User: My target is bS20, a protein of the bacterial small ribosomal subunit. The site is a helical surface, and the binder is an antibody Fv.

Target: MANHPSALKRHRQSVKHRAQNIEMRAKVKAAIKKLKVAKKDDVANLLRQVSSLLHKAAQKGVIHKRNASRRISRLTKSTHKKAA

Starting Fv: VH: EVQLQESGPSLVKPSQTLSLTCSVTGDSVTSSYWSWIRKFPGNKLEYMGYIQSDGTTDYHPSLKSRISITRDTSKNQHYLQLSSVTTEDTATYYCANLSKGYWGEGTLVTVSA VL: DIVLTQSPATLSVTPGDSVSLSCRASQSVYMMLHWYQQKSHESPRLLIKYASQSVSGIPSRFSGSGSGTDFTLSINSVETEDFGMYFCQQSLSDPLTFGGGTKLEIK

Backbone model:
């Protein structure tokens, strides 16, 4: 078995990426929960934050692009009815 | 009715700090987020940054080293400070609440020696 | 930064014409795209939010469509009060950005 320096680097990066993905999923979940109970005046800013997080998660492959698009659309529609 | 009014000097010398006040009536500076936007000659708009209901701020990366947005909740005002100005900072400055669509009247600030 | 490209830069029309203004984003902004009108010597006014949602107090002749990267503001039967600048703005990603604007002017 060969211990190649680039293989060790890839392993360390893989562990770091999994931890970041778990953290990102948690941030998304918490932000969506906060948005759903938000007061009218906070809805626009929280929707922006959630949408940005979903977009970033999709760019990093943490969630599928179509999943991000679907969630953003649903949240935007539901918060419009609430704000109206 | 919500009203936003900018105030401050119309002429600032290069290297000085530009300081503007936004006075808000009909809404609270702690109820939402409040922004500063500027319009350059030639009609280009630039978003500068905002202050949130909890007092935290976010700034355009190109301005981060020279911008400060603060507020005084007892006066219902928020403030822009832009340090080390140059003639390229000449613009009409607006305070705004973009989520609600409210904008102030704007104030032209000229940076000139 | 997400670049918003508006076209045409200038659109000359006669009152009563119907027009469409284009905004194209350098990457998807989903429906996080808003339209503003700015008349001479006035501050910007929000016309359309989230690509196609109406805003209270805005005439029904203004409508928006599109999602992702391609967006359109439509004005059905332009009135003399509609001449001025129109800007799109994205709210998906920091920094928030505006398009370069379309000037709607009388022919």
């Amino acid at each position: 078995m060969a211990n190649h320096p680039s293989a060790l680097k890839r392993h360390r990066q893989s562990v770091k990426h999994r931890a970041q993905n778990i953290e990102m999923r948690a941030k998304v979940k918490a932000a969506i929960k906060k948005l759903k109970v938000a007061k009218k005046d906070d809805v626009a800013n929280l929707l922006r934050q959630v949408s940005s997080l979903l977009h970033k998660a999709a760019q990093k492959g943490v969630i599928h692009k179509r999943n991000a698009s679907r969630r953003i659309s649903r949240l935007t529609k539901s918060t419009h009815k609430k704000a109206a | 009715e919500v009203q936003l009014q900018e105030s401050g000097p119309s002429l600032v010398k290069p290297s000085q700090t530009l300081s503007l006040t936004c006075s808000v009536t009909g809404d609270s500076v702690t109820s939402s987020y409040w922004s500063w936007i500027r319009k350059f000659p030639g009609n280009k708009l630039e978003y500068m940054g905002y202050i949130q209901s909890d007092g935290t701020t976010d700034y355009h990366p190109s301005l981060k080293s020279r911008i400060s947005i603060t507020r005084d909740t007892s006066k219902n005002q928020h403030y822009l400070q832009l340090s080390s100005v140059t003639t390229e900072d000449t613009a009409t400055y607006y305070c705004a609440n973009l989520s609600k669509g409210y904008w102030g009247e704007g104030t032209l600030v000229t940076v000139s020696a | 930064d997400i670049v918003l490209t508006q076209s045409p830069a200038t659109l000359s029309v006669t009152p009563g014409d119907s027009v469409s203004l284009s905004c194209r984003a350098s990457q998807s902004v989903y429906m996080m795209l808003h339209w503003y009108q700015q008349k001479s010597h006035e501050s910007p006014r929000l016309l359309i939010k989230y690509a196609s949602q109406s805003v209270s107090g805005i005439p029904s002749r203004f409508s928006g469509s599109g999602s992702g990267t391609d967006f359109t503001l439509s004005i059905n039967s332009v009135e003399t009060e509609d001449f001025g600048m129109y800007f799109c703005q994205q709210s998906l990603s920091d920094p928030l950005t505006f398009g370069g604007g379309t000037k709607l002017e009388i022919k």

How do they meet?

Advisor: The heavy chain (HC) sits near the target's D41 and N45, while the light chain (LC) covers a stretch from L47 to H80. Numbering is sequential along each chain. Every structure and outcome here is a computational prediction about the interface, not a measurement.

User: HC Y50 grazes target N45 and R48, and LC S28 grazes target H55. Good or bad for binding: HC Y to D at position 50 with LC S to K at position 28?

Advisor: Very bad, in the prediction. No reliable pose emerges, and such faint original contacts don't explain why. The start remains the running best, and mutations carry forward only when they improve on it.

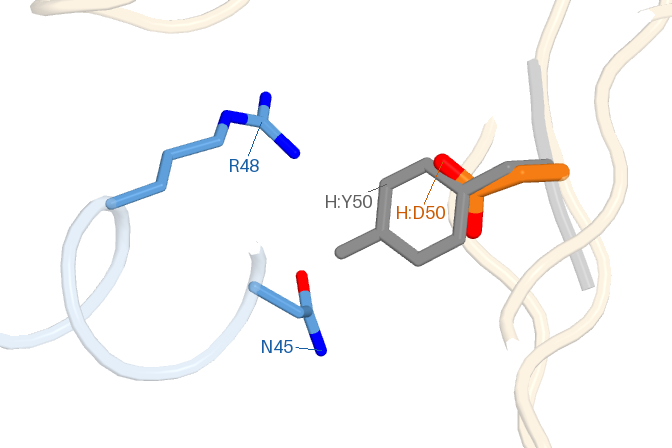
HC Y to D at position 50, overlaid on the earlier pose near N45 and R48, with old side chains gray, new ones orange and target residues blue. Throughout, dashed lines are the polar contacts of just the one model drawn; the description keeps to bonds found in a majority of the models.

User: LC Y50 rests on target L47 and T76, and LC L92 on target S51 and H55. Does the Fv bind better with LC Y to R at position 50, LC L to A at 92 and HC Y to D at 50?

Advisor: No, it is predicted to be far worse, with uncertain placement. Arginine may suit that partly nonpolar patch poorly, and alanine covers less surface than leucine.

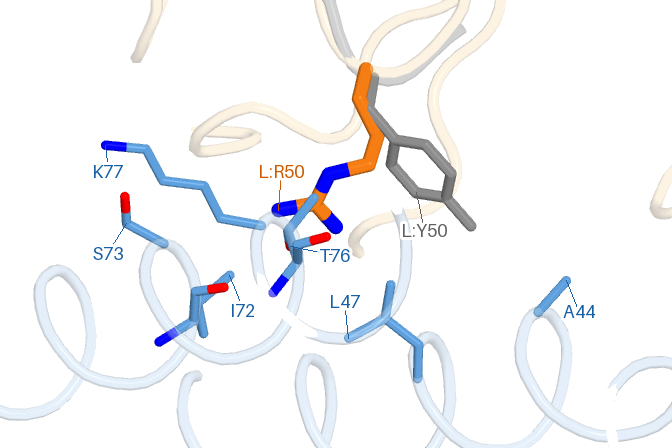
LC Y to R at position 50, overlaid on the earlier pose near target L47 and T76.

User: LC Y30 hydrogen-bonds to target H55 and lies against A68, S69 and I72, while LC L96 touches target R48. Is binding tighter or looser with LC Y to I at position 30, LC L to F at 96 and HC Y to R at 50?

Advisor: Much looser, as modelled, without a dependable pose. Isoleucine cannot make tyrosine's hydrogen bond, though any of the three mutations could be responsible.

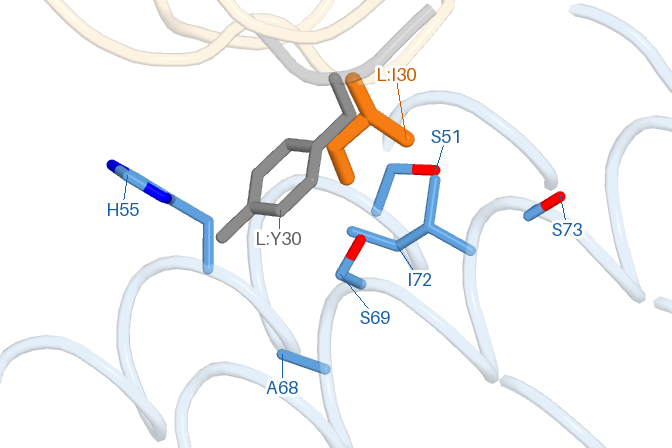
LC Y to I at position 30, overlaid on the earlier pose near target H55, S69 and I72.

User: LC framework residue K49 just reaches target H80. What happens to affinity with LC K to R at position 49 and LC Y to K at 30?

Advisor: Predicted affinity falls sharply, and the pose is unresolved. The first mutation is conservative, so suspicion falls on replacing the well-packed ring with a flexible, charged chain.

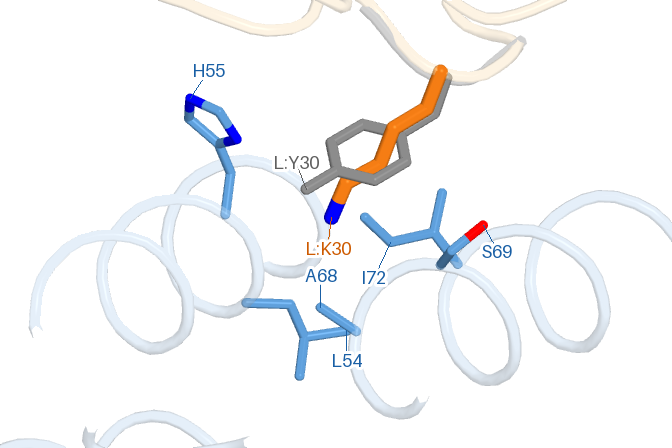
LC Y to K at position 30, overlaid on the earlier pose near target H55 and I72.

User: HC S99 brushes target A44. Would HC S to D at position 99 and HC Y to T at 50 make the binder better?

Advisor: Probably not; it looks far worse, with no trustworthy placement. Aspartate may be unwelcome near target D41, but every design changing HC Y50 has also fared badly. That ring might support the binding loops.

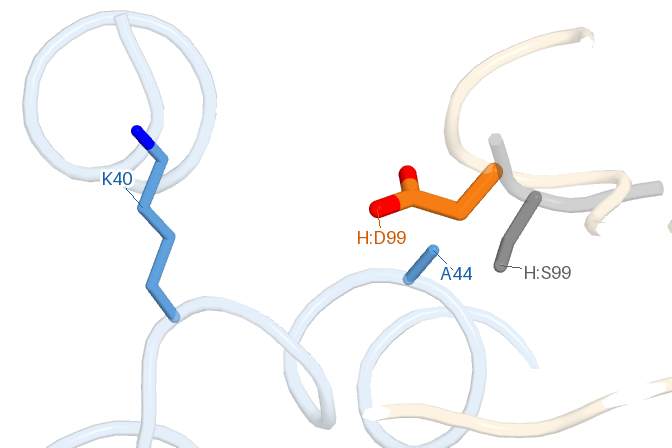
HC S to D at position 99, with target K40 and A44.

User: Do HC Y to N at position 50 and LC Y to L at 30, replacing the tyrosines by target R48 and H55 respectively, give the target a stronger partner?

Advisor: No, a much weaker one is predicted, and its orientation is unclear. Leucine keeps hydrophobic bulk but lacks the flat ring and hydroxyl, which may matter here.

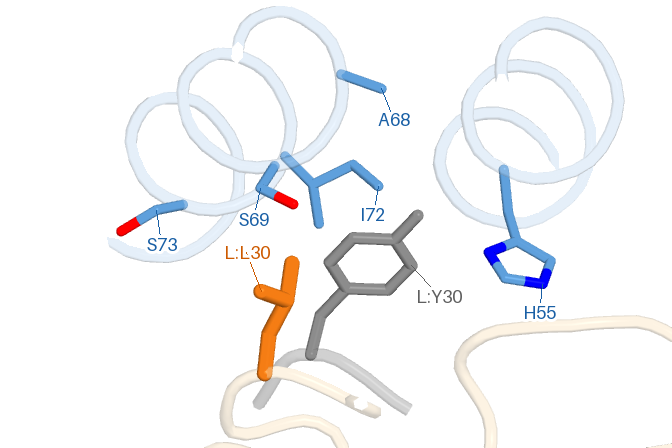
LC Y to L at position 30, with target H55, S69 and I72.

User: HC Q52 hydrogen-bonds to target N45 and Q49, while LC A51 makes no lasting contact. Good or bad: HC Q to E at position 52, LC A to I at 51 and LC L to F at 92?

Advisor: Very bad, computationally, with no settled pose. Glutamate loses glutamine's hydrogen-bond donor, and isoleucine could crowd its own loop, but the effects can't be separated.

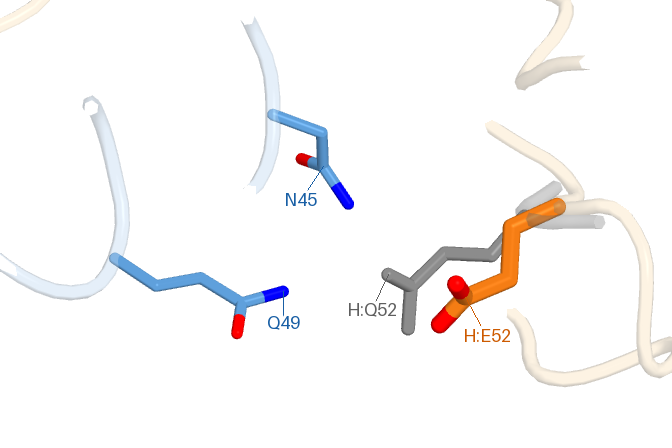
HC Q to E at position 52, overlaid on the earlier pose near target N45 and Q49.

User: HC Y33 leans on target N45, and LC L92 on target S51 and H55. Is binding better with HC Y to Q at position 33 and LC L to F at 92?

Advisor: Yes, it is predicted to be better, and this becomes the running best. HC Q33 keeps the N45 contact and adds a hydrogen bond, while LC F92 spreads across target S51, S52 and H55. Amide pairing and broader ring contact plausibly outweigh two lost contacts, LC M31 with target T76 and LC L96 with target R48. Neither mutation can claim the gain alone.

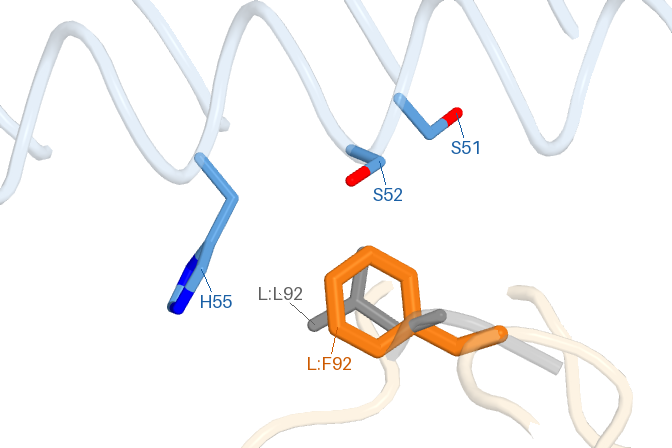
LC L to F at position 92, with target S51, S52 and H55.

User: LC M32 nestles among target L47, R48 and S51, and HC Q52 still bonds to target N45. Tighter or looser than the running best: LC M to F at position 32 with HC Q to W at 52?

Advisor: Far looser, by prediction, and not reliably placed. Rigid rings may not fit where these flexible side chains do.

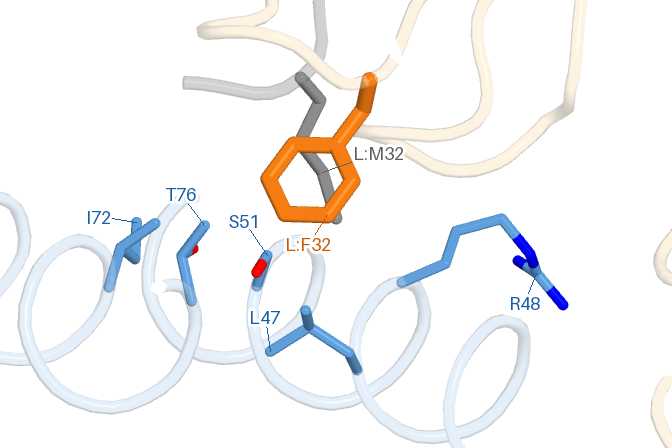
LC M to F at position 32, with target L47, R48 and S51.

User: LC M31 touches target S73. What happens to affinity with LC M to Q at position 31, HC S to N at 99 and HC Q to W at 52?

Advisor: Computed affinity drops steeply. LC Q31 keeps the S73 contact, HC N99 settles against target A44, and HC Y50 gains a hydrogen bond to target R48. HC W52 touches N45 without glutamine's hydrogen bond, so its bulk may suit this polar spot poorly.

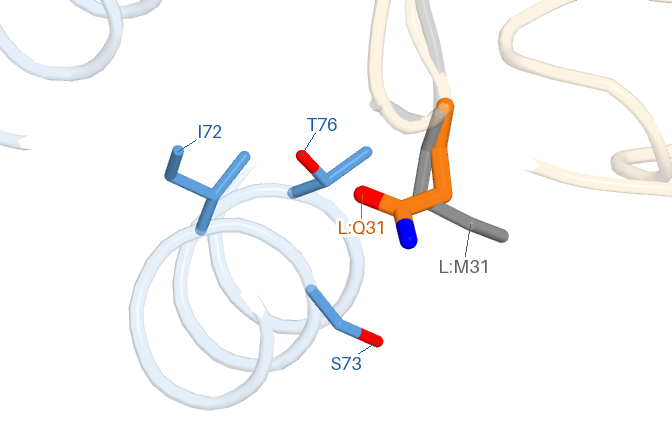
LC M to Q at position 31, with target I72, S73 and T76.

User: HC K100 forms a salt bridge with target D41. Would HC K to Y at position 100 and LC Y to S at 30 improve the binder?

Advisor: Probably not; it looks much worse, and no clear pose is found. The design gives up both a charge pair and the ring beside target H55, and either loss could be costly.

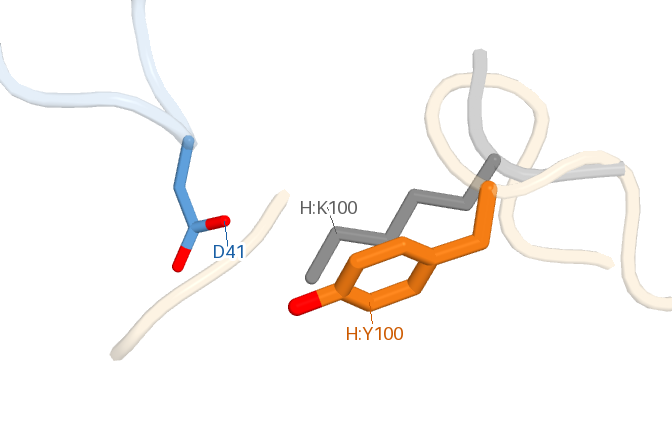
HC K to Y at position 100, overlaid on the earlier pose near target D41.

User: HC S32 sits against target D41, and LC Y30 and F92 both touch target H55. Is the Fv a stronger partner with HC S to H at position 32, LC Y to S at 30 and LC F to N at 92?

Advisor: No, a far weaker one in the model, with doubtful placement. Small polar side chains probably cannot replace the two rings around H55.

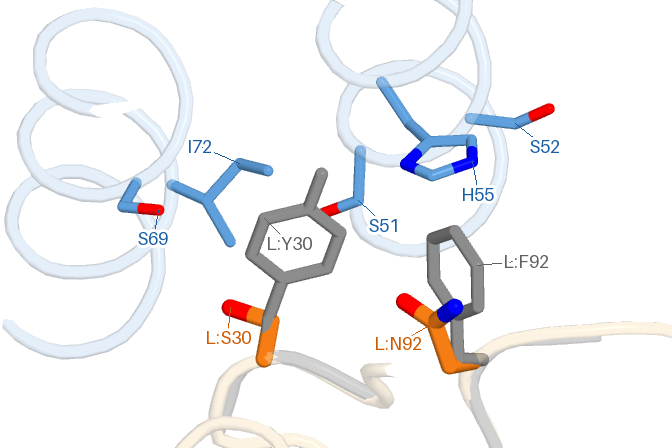
LC Y to S at position 30 and F to N at 92, overlaid on the earlier pose around target H55.

User: At those same D41 and H55 contacts, good or bad: HC S to G at position 32 with LC F to Y at 92?

Advisor: Predicted to be very bad, with no convincing pose. The added hydroxyl may lack room or a partner, or glycine may loosen its loop.

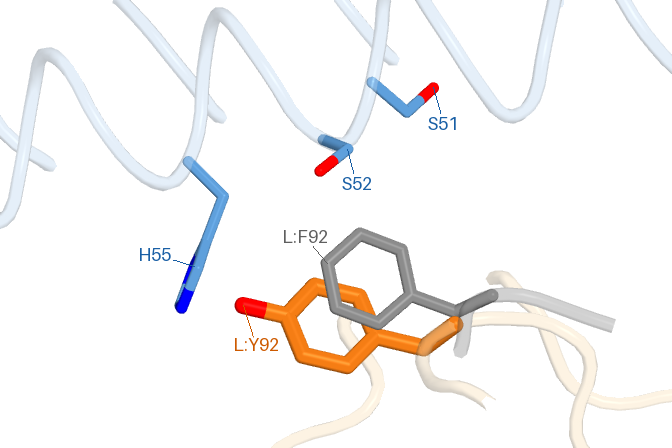
LC F to Y at position 92, overlaid on the earlier pose near target S51, S52 and H55.

User: HC S99, LC S54 and LC S91 skim target A44, H80 and R48 respectively. Is binding better with HC S to A at position 99, LC S to E at 54 and LC S to A at 91?

Advisor: No, modelled binding is far worse. All three contacts stay faint, and LC L96 regains its contact with target R48. The contacts don't account for the drop.

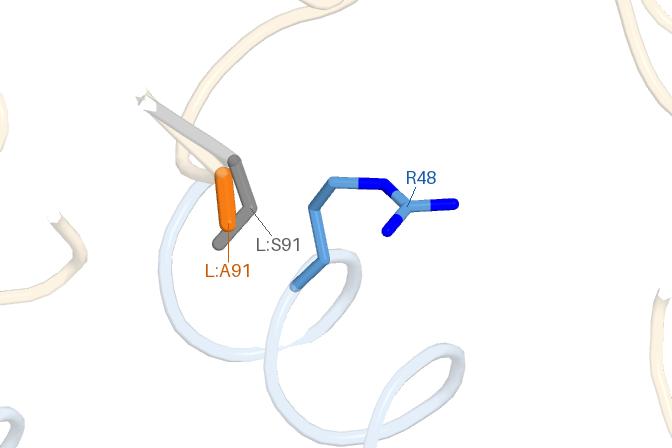
LC S to A at position 91, with target R48.

User: LC Y30 still holds target H55, and LC Y50 covers target L47 and T76. Tighter or looser: LC Y to Q at position 30 with LC Y to L at 50?

Advisor: Much looser is the prediction, with the pose undetermined. Glutamine can hydrogen-bond and leucine is hydrophobic, but neither offers tyrosine's broad face.

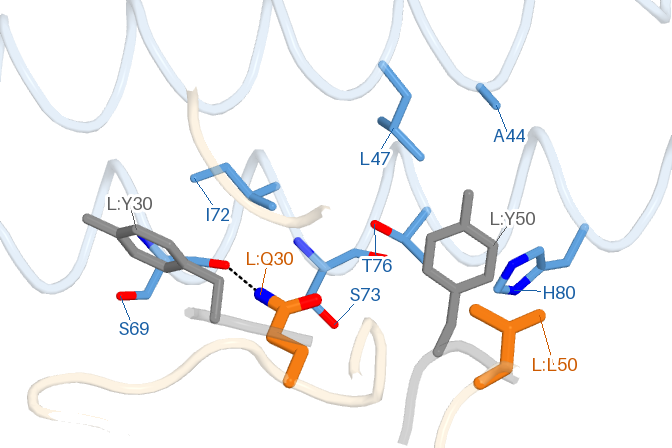
LC Y to Q at position 30 and Y to L at 50, with target residues including L47, I72 and T76.

User: HC S32, HC S99 and LC M31 lie by target D41, A44 and S73 respectively. What happens to affinity with HC S to G at position 32, HC S to N at 99 and LC M to Q at 31?

Advisor: Predicted affinity rises, making this the running best. HC N99 presses against A44 and hydrogen-bonds to target N45, although HC Q52 loses its own bond there. LC Q31 stays on S73, and HC G32 has no persistent contact. Asparagine's longer reach may help, but no mutation is isolated. The comparison does cast suspicion on HC W52 and LC Y92, the other changes in earlier designs sharing these mutations.

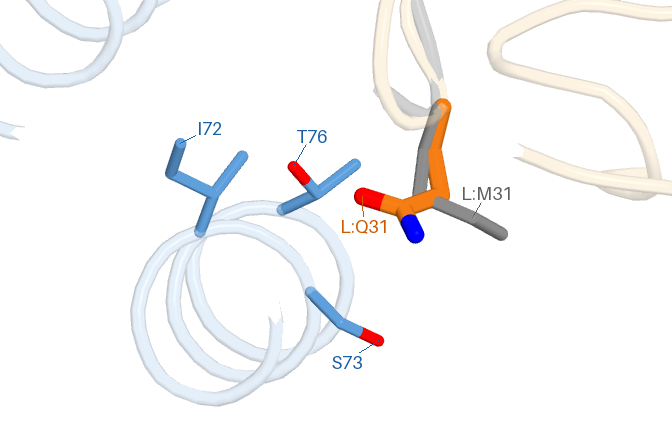
LC M to Q at position 31, with target I72, S73 and T76.

User: LC F92 now rests on target S51 and H55, and LC S93 grazes target R48. Would LC F to N at position 92 and LC S to E at 93 make the binder better?

Advisor: Probably not; it looks far worse and cannot be placed with confidence. Glutamate could in principle pair with R48, but losing the ring likely costs more.

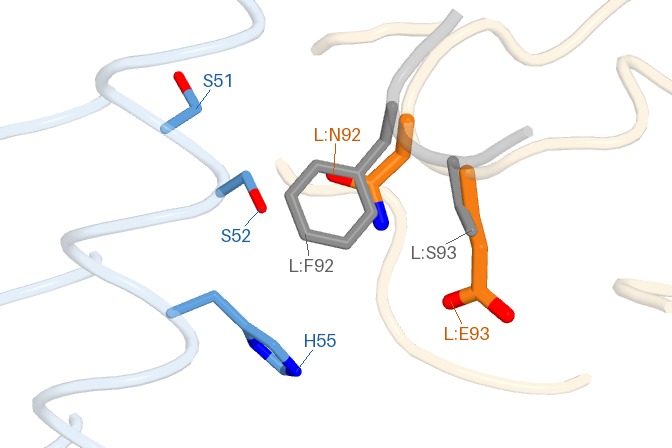
LC F to N at position 92 and S to E at 93, overlaid on the earlier pose near target S51 and H55.

User: LC Q31 touches target S73, and LC M32 touches target L47, R48 and S51. Does the target get a stronger partner with LC Q to S at position 31, LC M to I at 32 and LC F to H at 92?

Advisor: No, a weaker one is predicted. LC H92 keeps the ring contacts and adds hydrogen bonds to S51, while HC Q33, Q52 and S53 gain bonds to target R48, N45 and D42 respectively. However, LC S31 loses steady contact, LC I32 only skims target S51, I72 and T76, and LC S91 loses its backbone bond to R48. The extra hydrogen bonds apparently don't repay the lost packing.

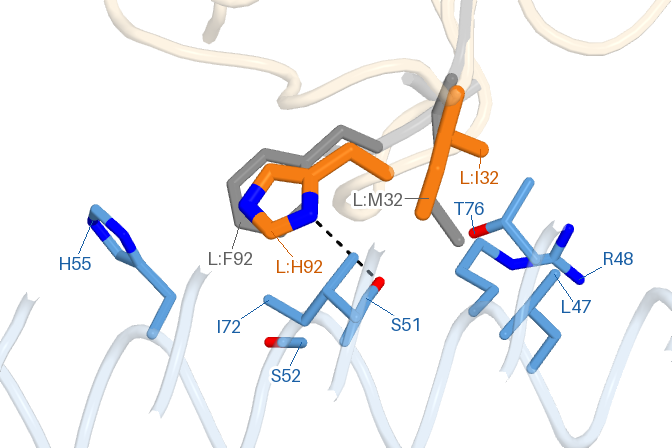
LC F to H at position 92 and M to I at 32, with target residues including L47, S51 and H55.

User: Which design is best overall?

Advisor: The one carrying HC G32, Q33 and N99 with LC Q31 and F92. It is predicted to bind far better than the start, with moderate confidence in its interface.

Final Fv: VH: EVQLQESGPSLVKPSQTLSLTCSVTGDSVTSGQWSWIRKFPGNKLEYMGYIQSDGTTDYHPSLKSRISITRDTSKNQHYLQLSSVTTEDTATYYCANLNKGYWGEGTLVTVSA VL: DIVLTQSPATLSVTPGDSVSLSCRASQSVYQMLHWYQQKSHESPRLLIKYASQSVSGIPSRFSGSGSGTDFTLSINSVETEDFGMYFCQQSFSDPLTFGGGTKLEIK

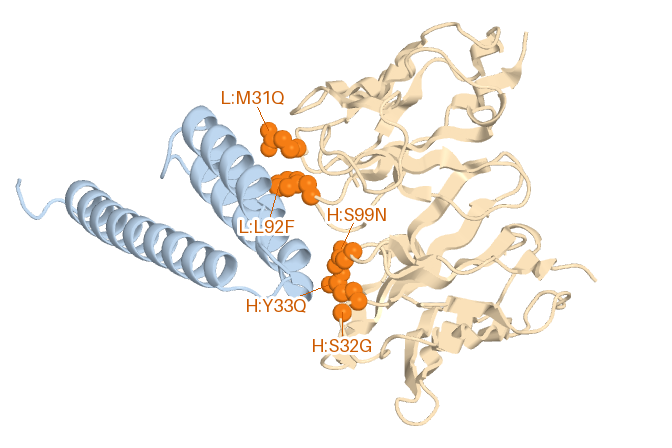
The final complex, with the target pale blue, the binder pale orange and side chains that differ from the start as orange spheres.

User: What does this target want from a binder?

Advisor: The predictions favor rings around target H55: tyrosine at LC 30, which packs and hydrogen-bonds, and phenylalanine at LC 92. Around target L47 they favor flexible LC M32 and aromatic LC Y50. Amides suit the polar spots, with HC Q33 and N99 at target N45, LC Q31 at target S73 and LC Q53 at target H80. Charges pair HC K100 with target D41 and LC D94 with target R48.

They disfavor replacing LC Y30 or HC Y50, putting tryptophan at HC 52, using small side chains or tyrosine at LC 92, and trading close packing for extra hydrogen bonds. Since every design changes several residues at once, each single-position preference remains an inference.